This site on a histone-like protein from Ackermannviridae poses a mixed chemical problem: a binder has to cover a greasy helical face and the neighbouring strand while accommodating the charges and backbone groups around them. All structures and binding effects here are inferred by computation, not observed in experiments.

Target: MKSMVKRDVNIAITPHIELITQMILDAVEVVEFRRGKSKTDFLRRDDAIYHRFLRQTGHSTALKHILSKQFLEETGLEVIAMFAKEQTIKLTLNREEVGMNNAFTTFQFEKGDVLIGRNPKVLIVSDSLHDPAYQSKVWSIIQNNPGLQTSLTLVVFLG

Starting minibinder, 64 residues: QRSRRTRRRLERELERLVASYERQARRFRRGPPSDDARYYWFKFLKSYFQKMSAIFDELQRLAS

Folding the sequences together gives this model.
Amino acid sequence: MKSMVKRDVNIAITPHIELITQMILDAVEVVEFRRGKSKTDFLRRDDAIYHRFLRQTGHSTALKHILSKQFLEETGLEVIAMFAKEQTIKLTLNREEVGMNNAFTTFQFEKGDVLIGRNPKVLIVSDSLHDPAYQSKVWSIIQNNPGLQTSLTLVVFLG
Amino acid sequence: QRSRRTRRRLERELERLVASYERQARRFRRGPPSDDARYYWFKFLKSYFQKMSAIFDELQRLAS
Repeated sequence: MKSMVKRDVNIAITPHIELITQMILDAVEVVEFRRGKSKTDFLRRDDAIYHRFLRQTGHSTALKHILSKQFLEETGLEVIAMFAKEQTIKLTLNREEVGMNNAFTTFQFEKGDVLIGRNPKVLIVSDSLHDPAYQSKVWSIIQNNPGLQTSLTLVVFLG
Repeated sequence: QRSRRTRRRLERELERLVASYERQARRFRRGPPSDDARYYWFKFLKSYFQKMSAIFDELQRLAS
């Protein structure tokens, strides 16, 4: 059995970010049990959650936290992020601040080797909660990439 | 005035939702996970995310 590392995220962030972090960890654990990683399992469209952060105070802070090197070290949960445009990555994230290069454009997911050196369990898709066409494109990208299907256990569509 | 009362109601609703999540999480972690238990727990998690999002949608509208 693959164990999930659960942690008290004891940082000066809003209780909402801590809660969502714990709920994401719980969701990953459940999906891993359900899929039985030892049985040629793959990611389903139902292995997704949909969530909205408060825009002015929580969204960028939550993304920076979840994508940070510190988060990976504390939780063992490797996360990768998809954004529609490179500009949005630069405006939302400071890579020196988060200490990792784990955010990519949709185009890079389609064309590139975003998984080189990575084994992410969670994909976060920015600005996608209210965009069903984009969600469908994301699922198509995943279904055309066996590496993502094998590595990912959960997709989070954020608004 | 009305905005403050609505915000406080939503915050209390969020607190109840969080308490519900914590209770269900503890119950799930204590029991051996069966296929049924995993199915219902994942459904509850999705429901909690959706309900929290609805509360935050309303809180966002009140702030604008």

The binder's second helix makes most of the interface, lying across target Met23, Ala27 and Val30 and reaching the loop around target Arg52. Its first helix adds contacts at target Leu19 and Asp26. Residues not labelled as the target's are the binder's. Each variant is built from and compared with the incumbent, the best design so far.

R29E+Q60F replaces Arg29, salt-bridged to target Asp26, and Gln60, hydrogen-bonded to target Gln56 and the target Arg55 backbone. Predicted binding is much weaker, with no reliable docking. Glu29 may repel the aspartate, and phenylalanine cannot supply those hydrogen bonds.

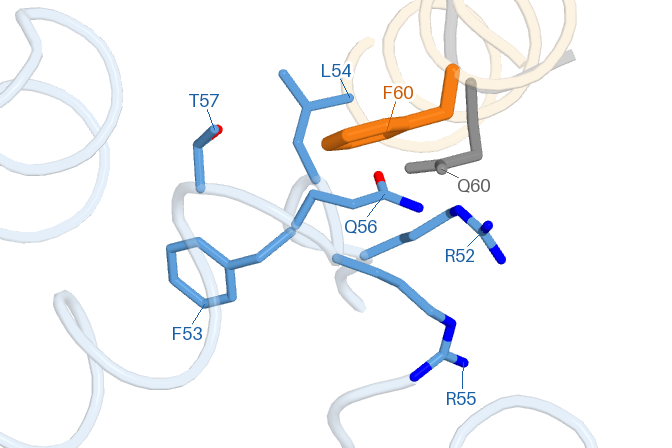
Q60F on the earlier pose near target Arg55 and Gln56, with the old side chain gray, the new orange and target residues blue. Only one of the repeated predictions is pictured each time, with dashes for its possible hydrogen bonds; only those that persist from model to model count as bonds in the text.

L45E+F49L+F56L alters the second helix: Leu45 touches target Asp26 and Ala27, Phe49 target Met23 and Ile49, and Phe56 target His51 and Leu54. This is expected to reduce affinity sharply. No convincing complex forms, plausibly because an acid lands beside target Asp26 as two rings disappear.

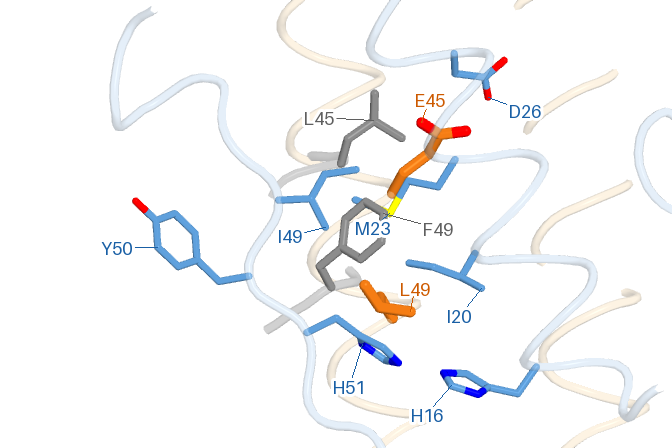
F49L and L45E near target Met23, Asp26 and Ile49.

F42R+D57A+Q60P changes Phe42, nestled among target Ala27, Val30, Val31 and Leu154, Asp57, paired with target Arg52, and loop-binding Gln60. Predicted binding is far weaker and placement uncertain. A buried charge and a helical proline are both likely liabilities.

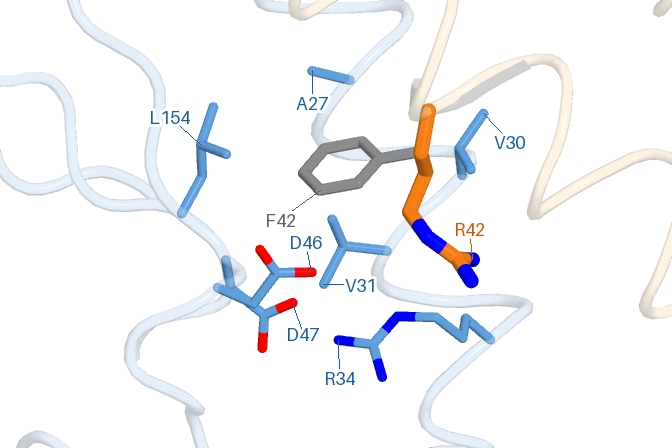
F42R on the earlier pose near target Val30, Val31 and Leu154.

In V18M+Y21L+L59A, Val18 and Tyr21 start against target Leu19, Tyr21 also hydrogen-bonds to target Asp26, and Leu59 grazes target Leu54. Expected affinity is greatly reduced, without a settled pose. Losing tyrosine's ring and hydroxyl may contribute.

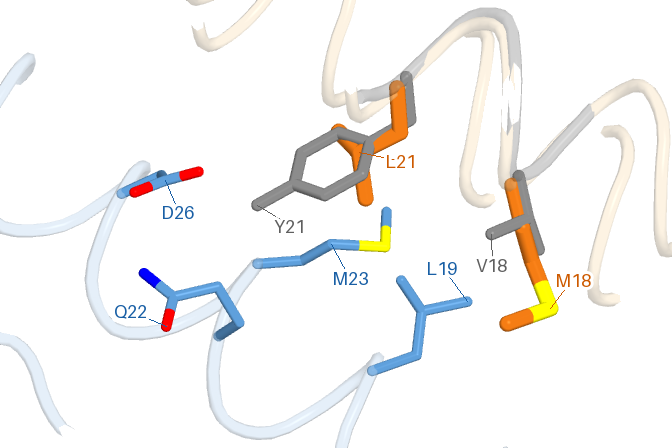
Y21L and V18M on the earlier pose near target Leu19 and Asp26.

R29Y alone replaces the arginine paired with target Asp26. Predicted binding is stronger, making this the incumbent. Tyr29 rests against target Asp26 and hydrogen-bonds to it and target Glu29, apparently outweighing the lost salt bridge.

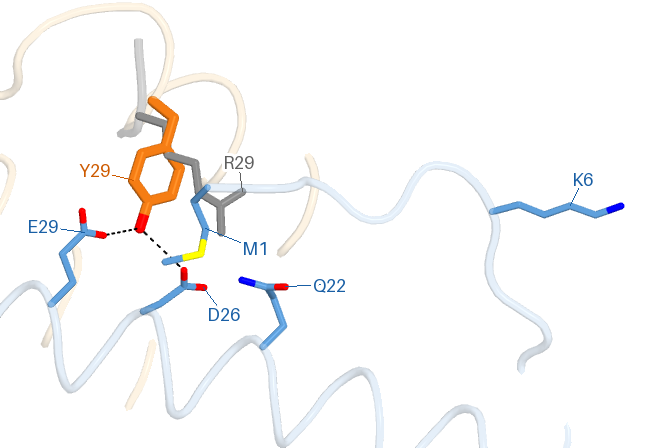
R29Y near target Asp26 and Glu29.

R38M+W41F+D57R changes Arg38 on target Phe33, Trp41 on target Asp26 and Val30, and Asp57 opposite target Arg52. Predicted binding is much weaker. With no dependable structure, the cause stays unresolved.

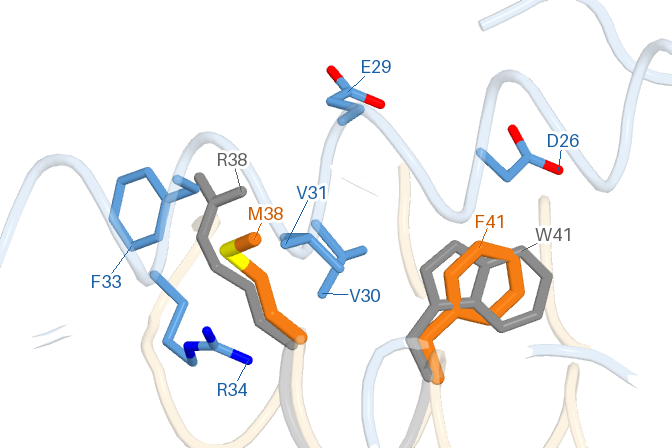
R38M and W41F on the earlier pose near target Val30 and Phe33.

E22F+Y48H+Q60M replaces Glu22, which skims target Arg7, Tyr48 on target Met23, and Gln60 at the target Arg55 backbone. It is expected to reduce affinity severely. Docking is uncertain, perhaps partly because methionine lacks glutamine's hydrogen-bonding amide.

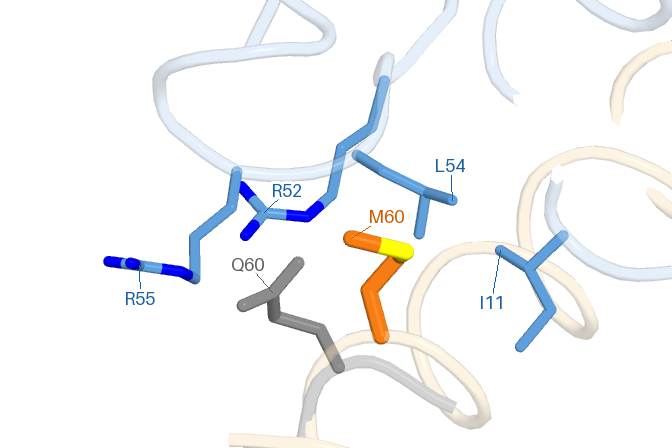
Q60M on the earlier pose near target Arg52 and Arg55.

F42W+F56N swaps the rings lying against target Val30 and Leu54, respectively. Predicted binding is far weaker, with no clear pose. Tryptophan may be too bulky for the Phe42 pocket.

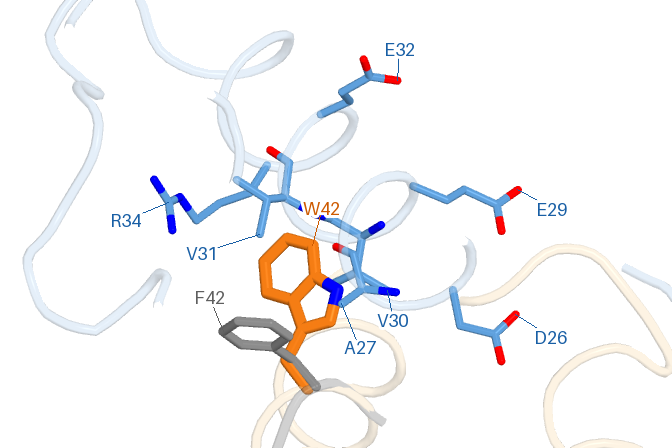
F42W on the earlier pose near target Ala27, Val30 and Val31.

L45I+M52L+Q60D changes Leu45 and Met52, both touching target Met23, and Gln60, against target Arg52 and Arg55. The set is expected to enhance affinity and is kept. Ile45 retains leucine's partners, and Leu52 meets target Leu19, Met23 and His51. Asp60 salt-bridges to target Arg52 and hydrogen-bonds to the backbone of target Arg55 and Gln56, a plausible but unisolated benefit.

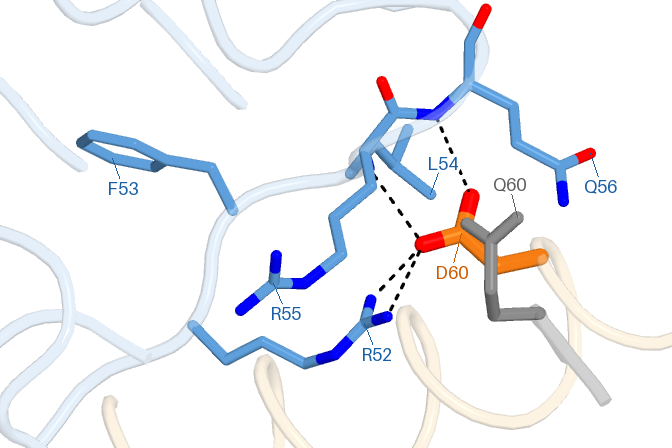
Q60D near target Arg52, Arg55 and Gln56.

F42H+K46R+A63K alters pocket-filling Phe42, Lys46, bonded to the target Asp46 backbone, and Ala63, which brushes target Gln56. Much weaker binding is predicted, without a trustworthy pose. Histidine is probably too polar for the pocket.

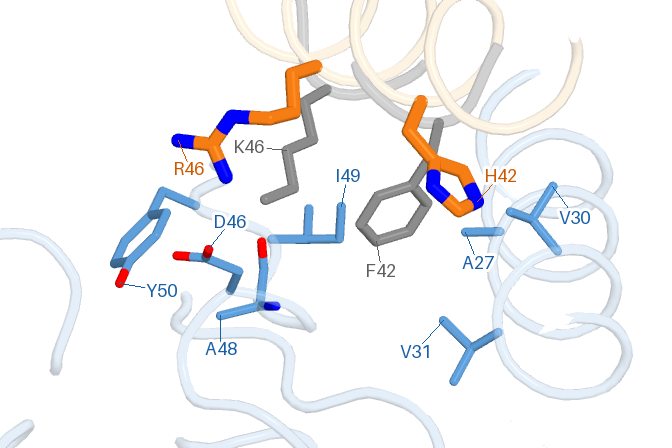
F42H and K46R on the earlier pose near target Val30 and Asp46.

Y29H+W41N+A63S replaces Tyr29, bonded to target Asp26 and Glu29, plus Trp41 and Ala63, lightly touching target Val30 and Gln56, respectively. Predicted binding is weaker. Asn41 reaches target Val30, but His29 holds no lasting contact, suggesting it is too short to span the acids.

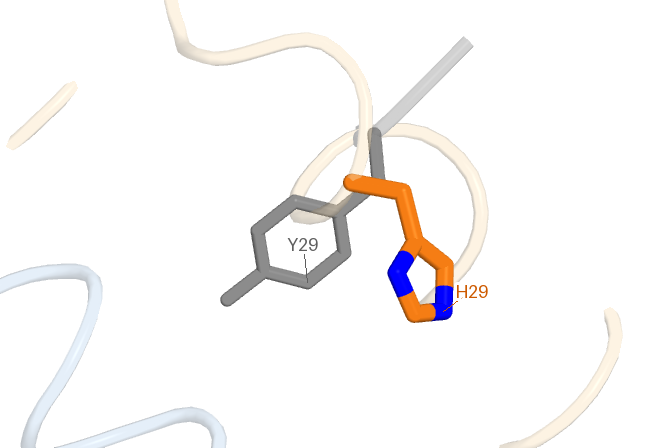
Y29H with the old binder laid onto the new pose and no target residue close enough to draw.

F49I+D57M changes Phe49, among target Met23, Ile24, Ile49 and His51, and Asp57, paired with target Arg52. A large reduction in affinity is expected. Ile49 trades target Ile24 for Ile20, and Met57 touches the arginine without a salt bridge. Isoleucine may fill this hollow less well than a ring.

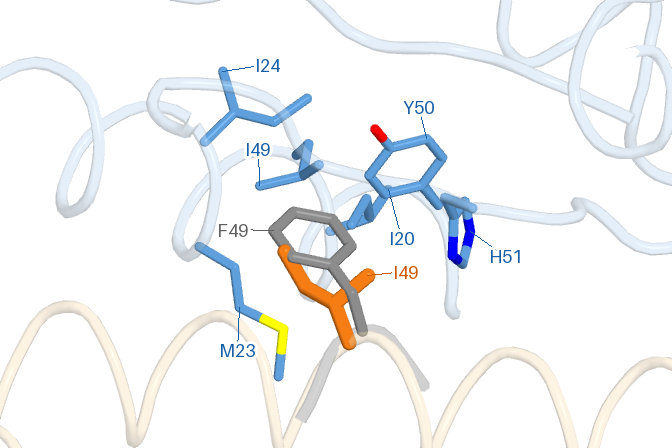
F49I near target Met23, Ile24 and His51.

D35G+L52K+S53H replaces loop residue Asp35, paired with target Lys37, Leu52 on target Leu19 and Met23, and Ser53, hydrogen-bonded to target His51. Predicted binding is far weaker and the pose unresolved. Lysine probably buries a charge, while histidine may crowd serine's space.

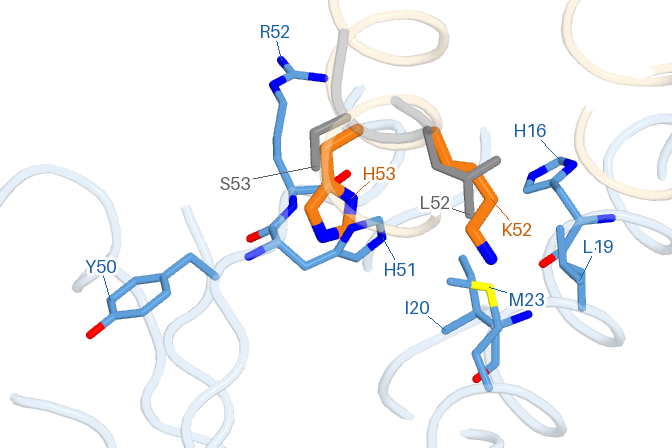
S53H and L52K on the earlier pose near target Leu19 and His51.

I45L+D60S restores leucine where Ile45 meets target Met23, Asp26 and Ala27, and replaces Asp60 at the target loop. Predicted binding is much weaker. Leu45 keeps the same partners, whereas Ser60 loses the links to target Arg52 and Gln56, the likelier cause.

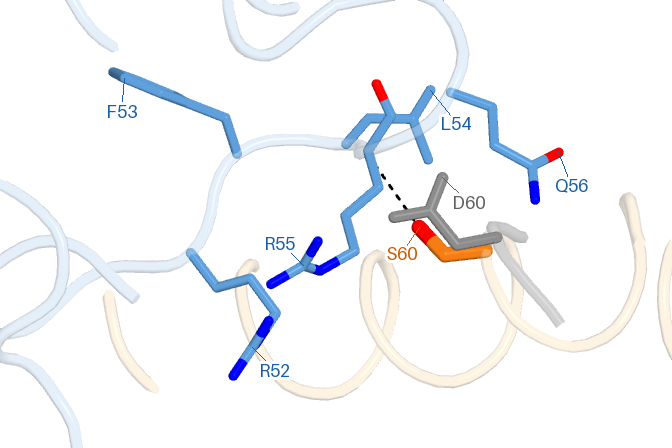
D60S near target Arg52, Arg55 and Gln56.

D57R+L59M changes Asp57, salt-bridged to target Arg52, and Leu59 on target Leu54. The pair is expected to enhance affinity and carries forward. Both keep their neighbours, although Arg57 now faces a like charge. Gln50 gains a hydrogen bond to the target Tyr50 backbone, but the contacts do not clearly explain the improvement.

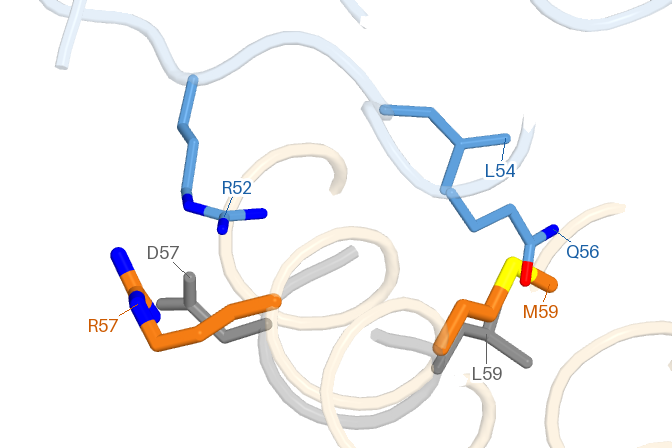
D57R and L59M near target Arg52 and Leu54.

E22Y+R38M+Y48N replaces Glu22, currently without a stable partner, Arg38 on target Phe33, and Tyr48, now only grazing target Met23. Predicted binding is stronger, giving a new incumbent. Tyr22 meets target Gln22, Met38 covers target Val30 and Phe33, and Asn48 stays marginal. The added packing probably helps.

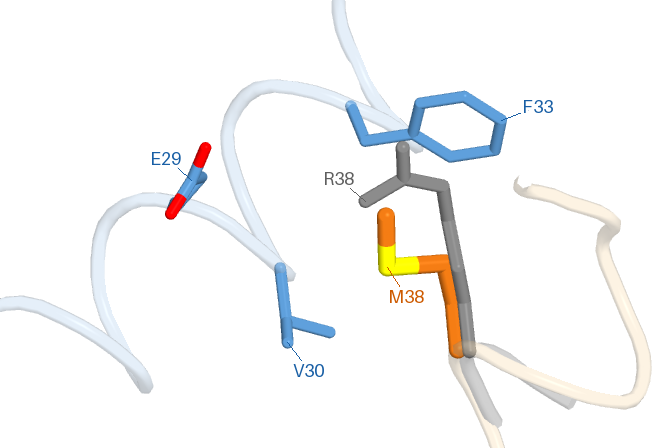
R38M near target Val30 and Phe33.

F28I+N48S+F56N changes Phe28, with no persistent contact, Asn48, brushing target Met23, and Phe56, against target His16, His51, Phe53 and Leu54. It is expected to enhance affinity and is kept. Ile28 and Ser48 remain peripheral, while Asn56 hydrogen-bonds to target His16 and the target Arg52 backbone, which may suit this partly polar patch. That points toward tryptophan as the trouble in F42W+F56N, though the background differs.

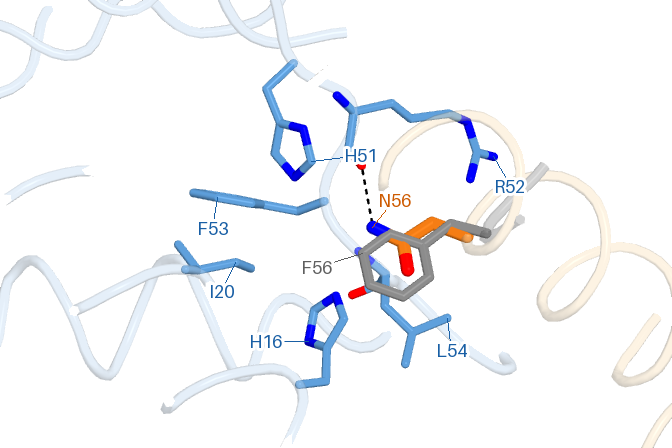
F56N near target His16, Arg52 and Leu54.

The best design carries E22Y+F28I+R29Y+R38M+L45I+Y48S+M52L+F56N+D57R+L59M+Q60D, with a confidently modelled interface and far stronger predicted binding than the start.

Final sequence: QRSRRTRRRLERELERLVASYYRQARRIYRGPPSDDAMYYWFKFIKSSFQKLSAINREMDRLAS

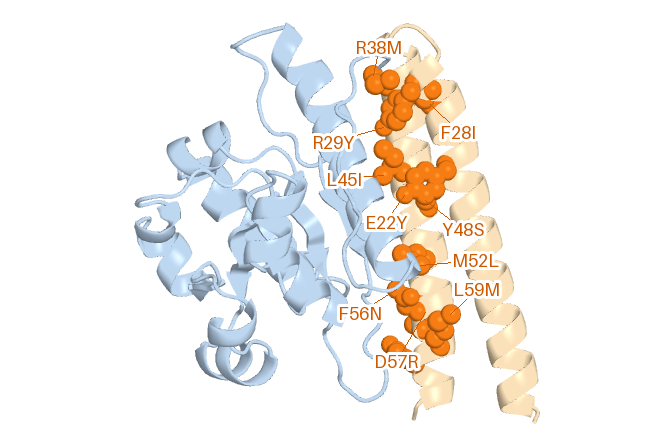
The final complex, target pale blue and binder pale orange, with side chains that differ from the start as orange spheres.

For this target, the predictions favor a hydrophobic centre: phenylalanine at binder positions 42 and 49 and aliphatic side chains at 45 and 52, extended by Met38. Around it they favor specific polar partners: Tyr21 and Tyr29 for target Asp26, small Ser53 for target His51, and Asp60 for the target Arg52 loop. Position 56 can take phenylalanine or asparagine, 57 need not be acidic, and 48 can be small. Only R29Y is tested alone, so the other preferences are inferred from combinations and contacts. With that caution, the predictions argue against charges in the centre, substitutes for Phe42 or Phe49, shorter replacements for Tyr21 or Tyr29, and hydrophobic residues, proline or serine at 60.